# Side-chain replacements in an antibody Fv against a DUF4325 protein

The target was a DUF4325 domain-containing protein from Gammaproteobacteria, and the sequence used may represent a single domain of it.

Target sequence: MTNQINIKNFSLFPGPRYKHLGKSSGEEFREEELLPKLRQHGDWIINLDGVAGYGSSFLEEAFGGCVRAGIPDEIMRNLVNKMISDDDPDLITEIKGYVEEAIARKNNGN

Starting Fv: VH: EVQLVQSGAEVKKPGSSVKVSCKASGYTFTESTISWVRQAPGQGLEWMGEIDLFVDIIYYAQKFQGRVTITADESTSTAYMELSSLRSEDTAVYYCARNALVEDDPSYWGQGTLVTVSS VL: NFMLTQPHSVSESPGKTVTISCTRSSGNIESHYVQWYQQRPGSAPTTVIYRDSKRPSGVPDRFSGSIDSSSNSASLTISGLKTEDEADYYCQSVDASLDVTVFGGGTKLTVL

Predicted complex (target, then binder):
């Protein structure tokens, strides 16, 4: 009910990876929305619907960036499994790829 | 202060390759991107690609896909751009440029490397 | 991919004001910051405006940048024009959804 993060409320055009590249960046979303909430030990559901378009760099920085910032692997996997993307289900597959690649890089010897 | 020092001018024959280096100093190398931009005589600036050293992702302009290879050596704070199968139209000044990921900084440019492709 | 279109050349007298436009062909100009570079003959480019309107240290305050969302364009304005401002000027933006950097075609500024 109140444990939902609707990306449309952050931006209708989330595109840049970093704050220095433009507004509505994956860095900004991660730092201001994702990390504070994920560190609170709540069950969060990400809703991807209602956004006009996503930058691939935004998605990688937002979600892969959480892995790099130390959010536990299982929290990120659970977050991906619970995502809502009825407009474009392929976004969940894309984000899963970014999360798993970031996990693999963190583990170094995989 | 941020400095980017590039390797010296090169003269190459058609069909060969060139590898230009860009040694960075004055900042944390891995908290940046390095872009490669070329400029043919009398022409504008043309982006070739970029390496994001923080996430280890490399981007290539579609025009150069398959001919350009961008790498970096973190131990020497040096980025490299290699362009293969050179043609006369590849004659240009090649620039590296550093973009900060953390600081509110402008881009800083290397001095440029003239590559001349002639038979 | 998108294009950034600049006038090929502009000219103006010393002491006057010139504005160089940079129009984005598709997508929203506000989605990513616009940078402006000055290139004097024989020299590497240097940044005169970044993040739409910020000036690097050492760039005179007569240089300014702005965004016009309605025309989907950015502008570089140089007031109090000096002969040393004679150079080529390039705008630049990024499309992170395509992972590409785009430069405008460049504008030759002549000061007469």

The site centered on a stretch running from the loop residues G15, P16, R17 and Y18 through the helical H20 and L21 to G22, with S57 and R68 contributed by helices elsewhere in the chain. Target residues carry no prefix here, whereas binder residues are marked H: for the heavy chain or L: for the light, each numbered sequentially. At the start, the heavy chain engaged R17, Y18, H20 and R68, and the light chain covered G15, P16, H20 to G22, and S57.

All complexes were modeled, so structures and binding outcomes alike were predictions rather than measurements. Each mutant was made from, and compared with, the best design so far, called the incumbent.

1. The H:A100N mutant was predicted to bind about as tightly as the starting design. In CDR-H3, H:A100 had made a backbone hydrogen bond to H20, whereas asparagine only grazed that residue. The larger, polar side chain added no firm contact, and losing the bond carried no evident cost. The starting design remained the incumbent.

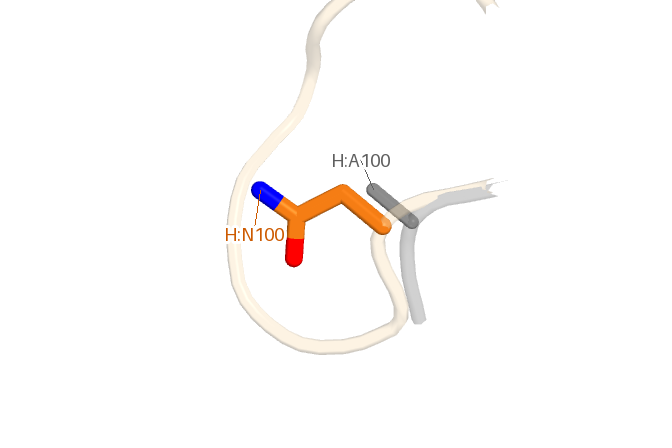
The H:A100N replacement, with no target residue near enough to draw; close-ups show the old side chain in gray, the new one in orange and target residues in blue. Only one of the repeated predictions is pictured each time, with dashes for its possible hydrogen bonds; a bond that most other predictions lack is treated as absent in the text.

2. The H:D52S change seemed to hurt predicted binding. The aspartate, in CDR-H2, had hydrogen-bonded to Y18 and rested against it. Serine is shorter and uncharged, and may have been a poorer partner for the tyrosine, but the mutant could not be placed reliably enough to tell. Aspartate was retained.

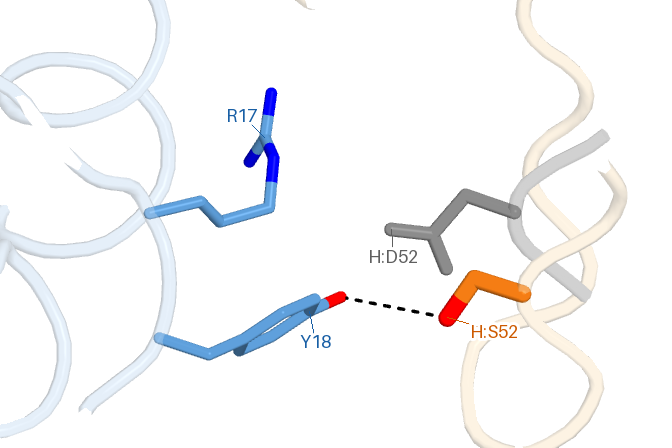
The H:D52S replacement with target residues R17 and Y18.

3. For L:S31L, the prediction was likely better binding. The CDR-L1 serine had only brushed P16, G22 and K23, while leucine packed against F13 and formed a backbone-to-backbone hydrogen bond with K23. Elsewhere, L:V94 settled onto L21, although H:V55 left R68 and the hydrogen bonds from H:Y59 to R17 and from H:A100 to H20 disappeared. Covering a phenylalanine ring with a nonpolar side chain plausibly helped outweigh those losses. This mutant became the incumbent.

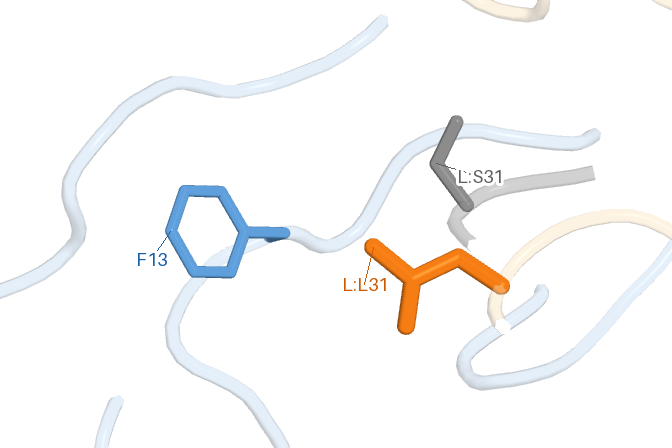
The L:S31L replacement with target residue F13.

4. The modeled complex with H:V102F was tighter than that of the incumbent. Valine at this CDR-H3 position had no persistent contact with the target, but phenylalanine lay against Y18 and E27. Its larger ring apparently reached surface that valine could not, including an aromatic partner. The replacement was carried forward.

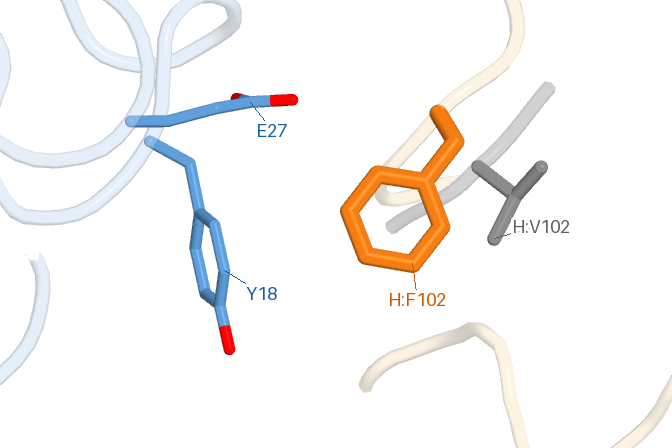
The H:V102F replacement with target residues Y18 and E27.

5. The H:V55D/H:N99Q pair appeared to hurt predicted binding severely. In CDR-H2, H:V55 had made only glancing contact with R17, Y18, E61, R68 and R105. Aspartate hydrogen-bonded to Y18 and packed against R68 in a salt bridge, but also brought its negative charge close to E60 and E61. In CDR-H3, glutamine packed against H20, which H:N99 had merely skimmed. Hydrogen bonds also appeared from H:D56 to R105, H:Y59 to R17 and L:A96 to S57, while L:A96 lost its packing on P16. Charge repulsion may have outweighed the new bonds, although neither replacement was tested alone. The pair was discarded.

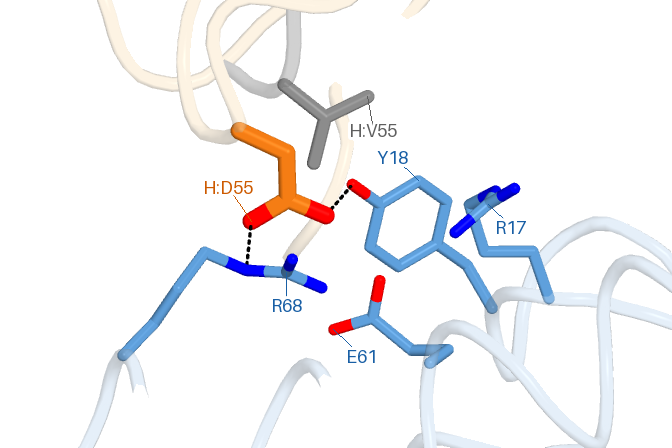
The H:V55D replacement with target residues R17, Y18, E61 and R68.

6. The computed verdict on H:Y59D/H:L101K was likely much worse binding. H:Y59 in CDR-H2 had lightly touched R17 and S57, and H:L101 in CDR-H3 had packed against Y18. The mutant gave no dependable binding geometry. Putting a charge where leucine had covered an aromatic ring could have been costly, but so could exchanging the binder's tyrosine for aspartate. The incumbent stood.

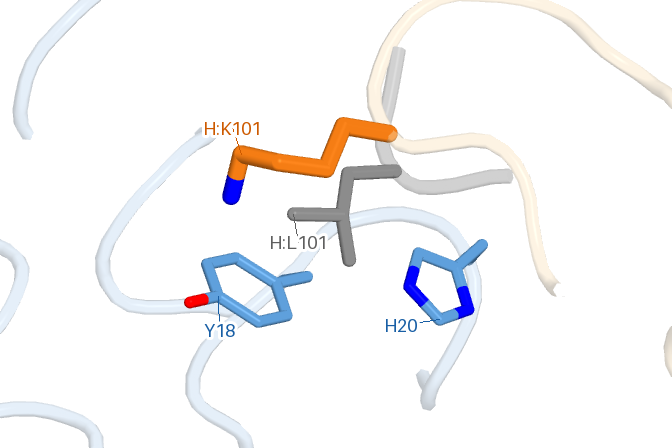
The H:L101K replacement with target residues Y18 and H20.

7. The L:V94H mutant was predicted to bind far less tightly than the incumbent. The CDR-L3 valine had made a nonpolar contact with L21. With the larger, more polar histidine, the model of the complex was too uncertain for contacts to explain the loss. Valine stayed in the incumbent.

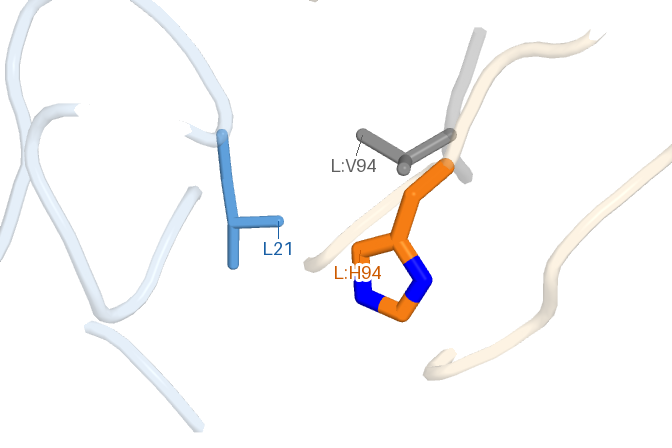
The L:V94H replacement with target residue L21.

8. The L:L31Y change seemed to weaken modeled binding. Like leucine, tyrosine packed against F13 and kept the main-chain hydrogen bond with K23, so the contacts did not account for the difference. A compact aliphatic group may simply have fitted beside F13 better than a long ring with a polar tip. Leucine was kept.

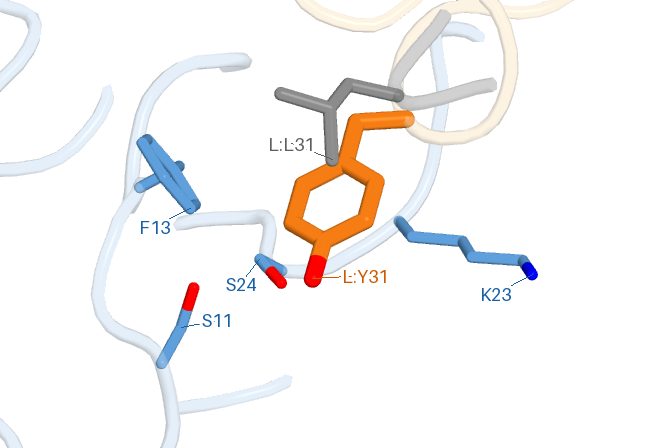
The L:L31Y replacement with target residues S11, F13, K23 and S24.

9. For L:H32L, the calculation pointed to better binding. This CDR-L1 histidine had packed against P16 in the starting design, but in the incumbent it only grazed P16, L21 and G22. Leucine made firm contact with P16, whose nonpolar ring probably suited a hydrocarbon side chain better than an imidazole. The mutant became the incumbent.

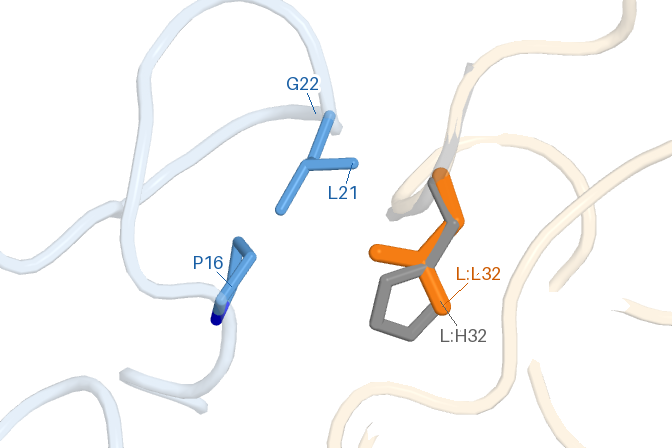
The L:H32L replacement with target residues P16, L21 and G22.

10. The complex with H:D52A was predicted to be much weaker than that of the incumbent. Alanine still lay against Y18 but lacked the aspartate's hydrogen bond, and H:F102 also lost its packing on Y18. New contacts, from H:Y59 to R17 and from H:N99 to H20, did not compensate. Together with the serine mutant, this suggested that the bond between the carboxylate and Y18 was an important anchor. Aspartate was again retained.

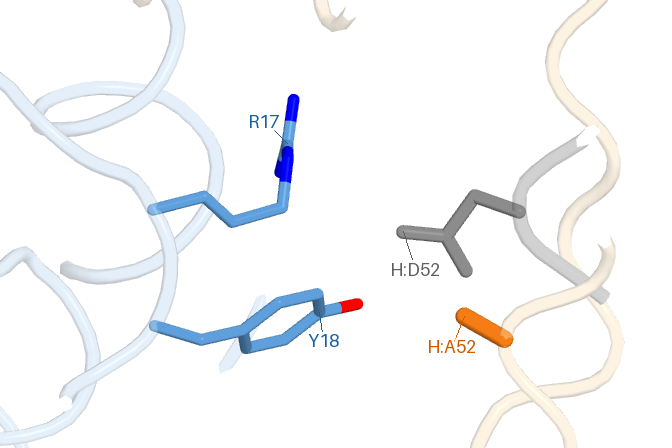
The H:D52A replacement with target residues R17 and Y18.

11. The H:L101I/L:V94H pair seemed to help predicted binding. Isoleucine packed against Y18 as leucine had, and histidine took over the valine's contact with L21. H:Y59 gained a hydrogen bond to S57, while H:F102 lost its packing against Y18 and E27, shifts that did not clearly explain the gain. L:V94H alone had fared very badly in mutant 7, so its effect apparently depended on its surroundings. Those now differed by both H:L101I and L:H32L, and the credit could not be assigned to any single replacement. Both new residues were carried forward.

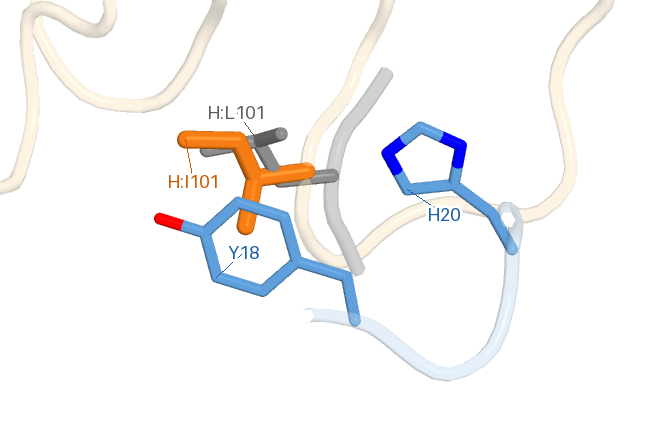
The H:L101I replacement with target residues Y18 and H20.

12. The forecast for L:H94K was likely worse binding. Lysine packed against L21 just as histidine had, leaving no lost contact to blame. A flexible, positively charged side chain may have been a less suitable neighbor for the target's leucine. Histidine remained.

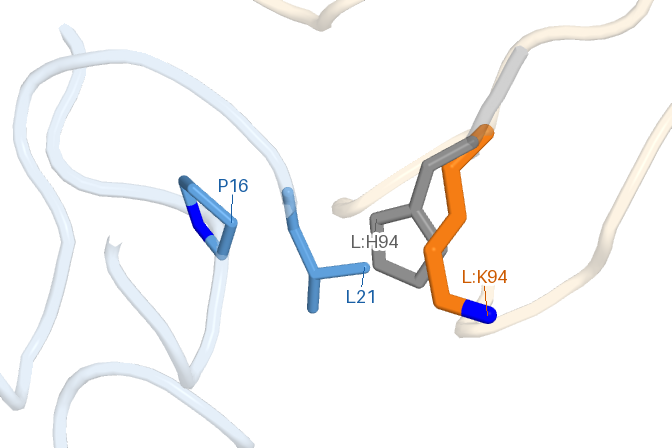
The L:H94K replacement with target residues P16 and L21.

13. The H:Y59N/L:L31N mutant was computed to bind less tightly than the incumbent. H:Y59 had hydrogen-bonded to R17 and S57, whereas the shorter asparagine found no lasting partner. L:N31 preserved the backbone bond with K23 but gave up the packing against F13. Nearby, L:L32 lost P16 and L:Y33 lost its packing and backbone bond with L21, while L:E30 and L:Y33 gained contacts with K23. Reduced reach in the heavy chain and reduced nonpolar contact in the light chain were both plausible causes. Neither replacement was kept.

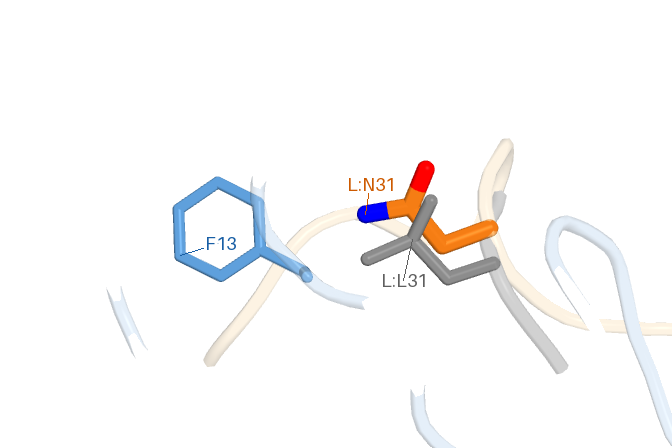
The L:L31N replacement with target residue F13.

14. The L:D99Q change appeared to hurt binding in the model. The CDR-L3 aspartate had hydrogen-bonded to S57, but glutamine only rested against it. A short carboxylate probably met the serine in a geometry that the longer, neutral amide did not reproduce. The incumbent was unchanged.

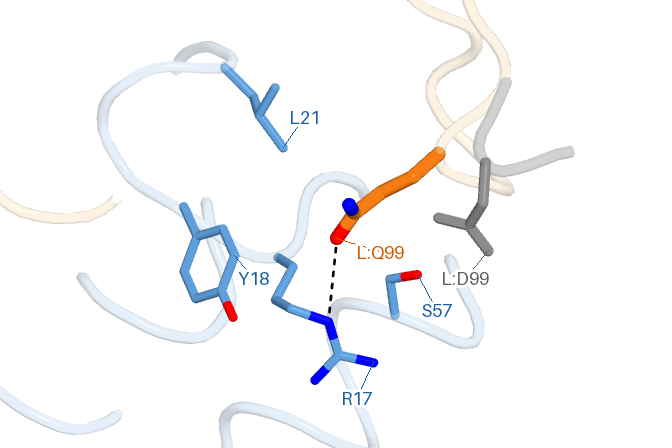
The L:D99Q replacement with target residues R17, Y18, L21 and S57.

15. For H:I101M, the prediction was likely weaker binding. Both side chains packed against Y18, so the contacts offered no explanation. Methionine is more flexible than the branched isoleucine and may have paid more to be held in place. Isoleucine was retained.

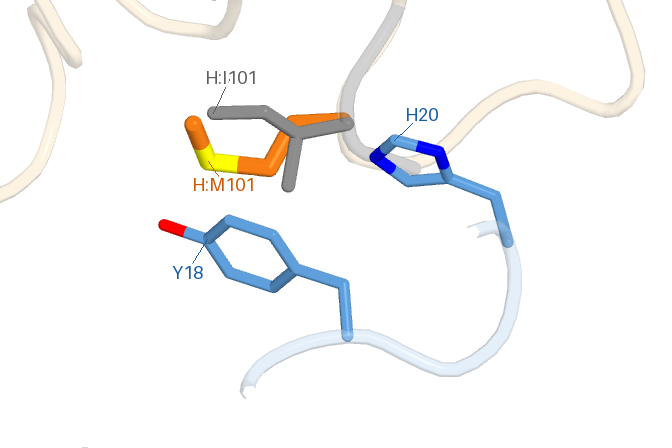
The H:I101M replacement with target residues Y18 and H20.

The best design overall was mutant 11, which differed from the start by H:L101I/H:V102F/L:S31L/L:H32L/L:V94H. Its predicted binding was far better than that of the starting Fv, and its interface was modeled with confidence.

Final Fv: VH: EVQLVQSGAEVKKPGSSVKVSCKASGYTFTESTISWVRQAPGQGLEWMGEIDLFVDIIYYAQKFQGRVTITADESTSTAYMELSSLRSEDTAVYYCARNAIFEDDPSYWGQGTLVTVSS VL: NFMLTQPHSVSESPGKTVTISCTRSSGNIELLYVQWYQQRPGSAPTTVIYRDSKRPSGVPDRFSGSIDSSSNSASLTISGLKTEDEADYYCQSHDASLDVTVFGGGTKLTVL

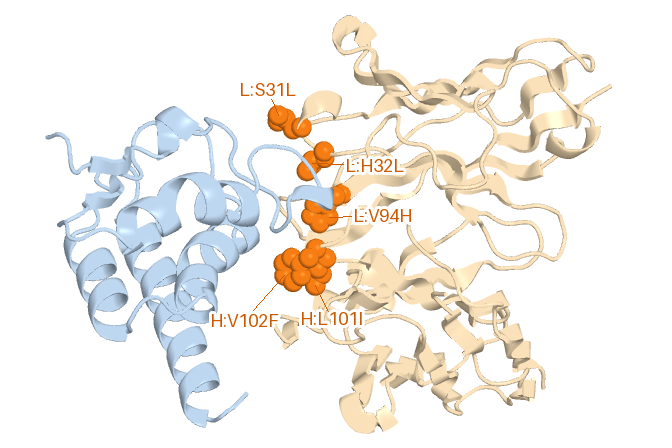
The whole final complex, with the target in pale blue, the binder in pale orange and the side chains that differ from the start as orange spheres.

Taken together, the predictions favored a largely nonpolar light-chain surface over F13, P16 and L21. Leucine was preferred at L:31 against F13 and at L:32 against P16. Beside L21, histidine at L:94 ranked above lysine, but succeeded only in the presence of H:I101 and L:L32. The rest of this surface was never varied: L:Y33 lay along H20 to G22, L:R51 against H20, and L:A96 over G15 and P16.

Around Y18, the predictions favored a hydrogen-bonding aspartate at H:52 and a branched aliphatic residue at H:101. Phenylalanine at H:102 helped when introduced, although its contacts did not persist in the final complex. S57 was better served by aspartate than by glutamine at L:99. The final interface also included hydrogen bonds from H:Y59 to R17 and S57, and it held R105 through a backbone bond with H:V55 and a salt bridge with H:D56.

The predictions argued against small neutral residues at H:52, tyrosine at L:31 and methionine at H:101. On the weaker evidence of paired replacements, they also discouraged an acid at H:55 near E60 and E61, a charge at H:101, asparagine at L:31 and shortening H:Y59.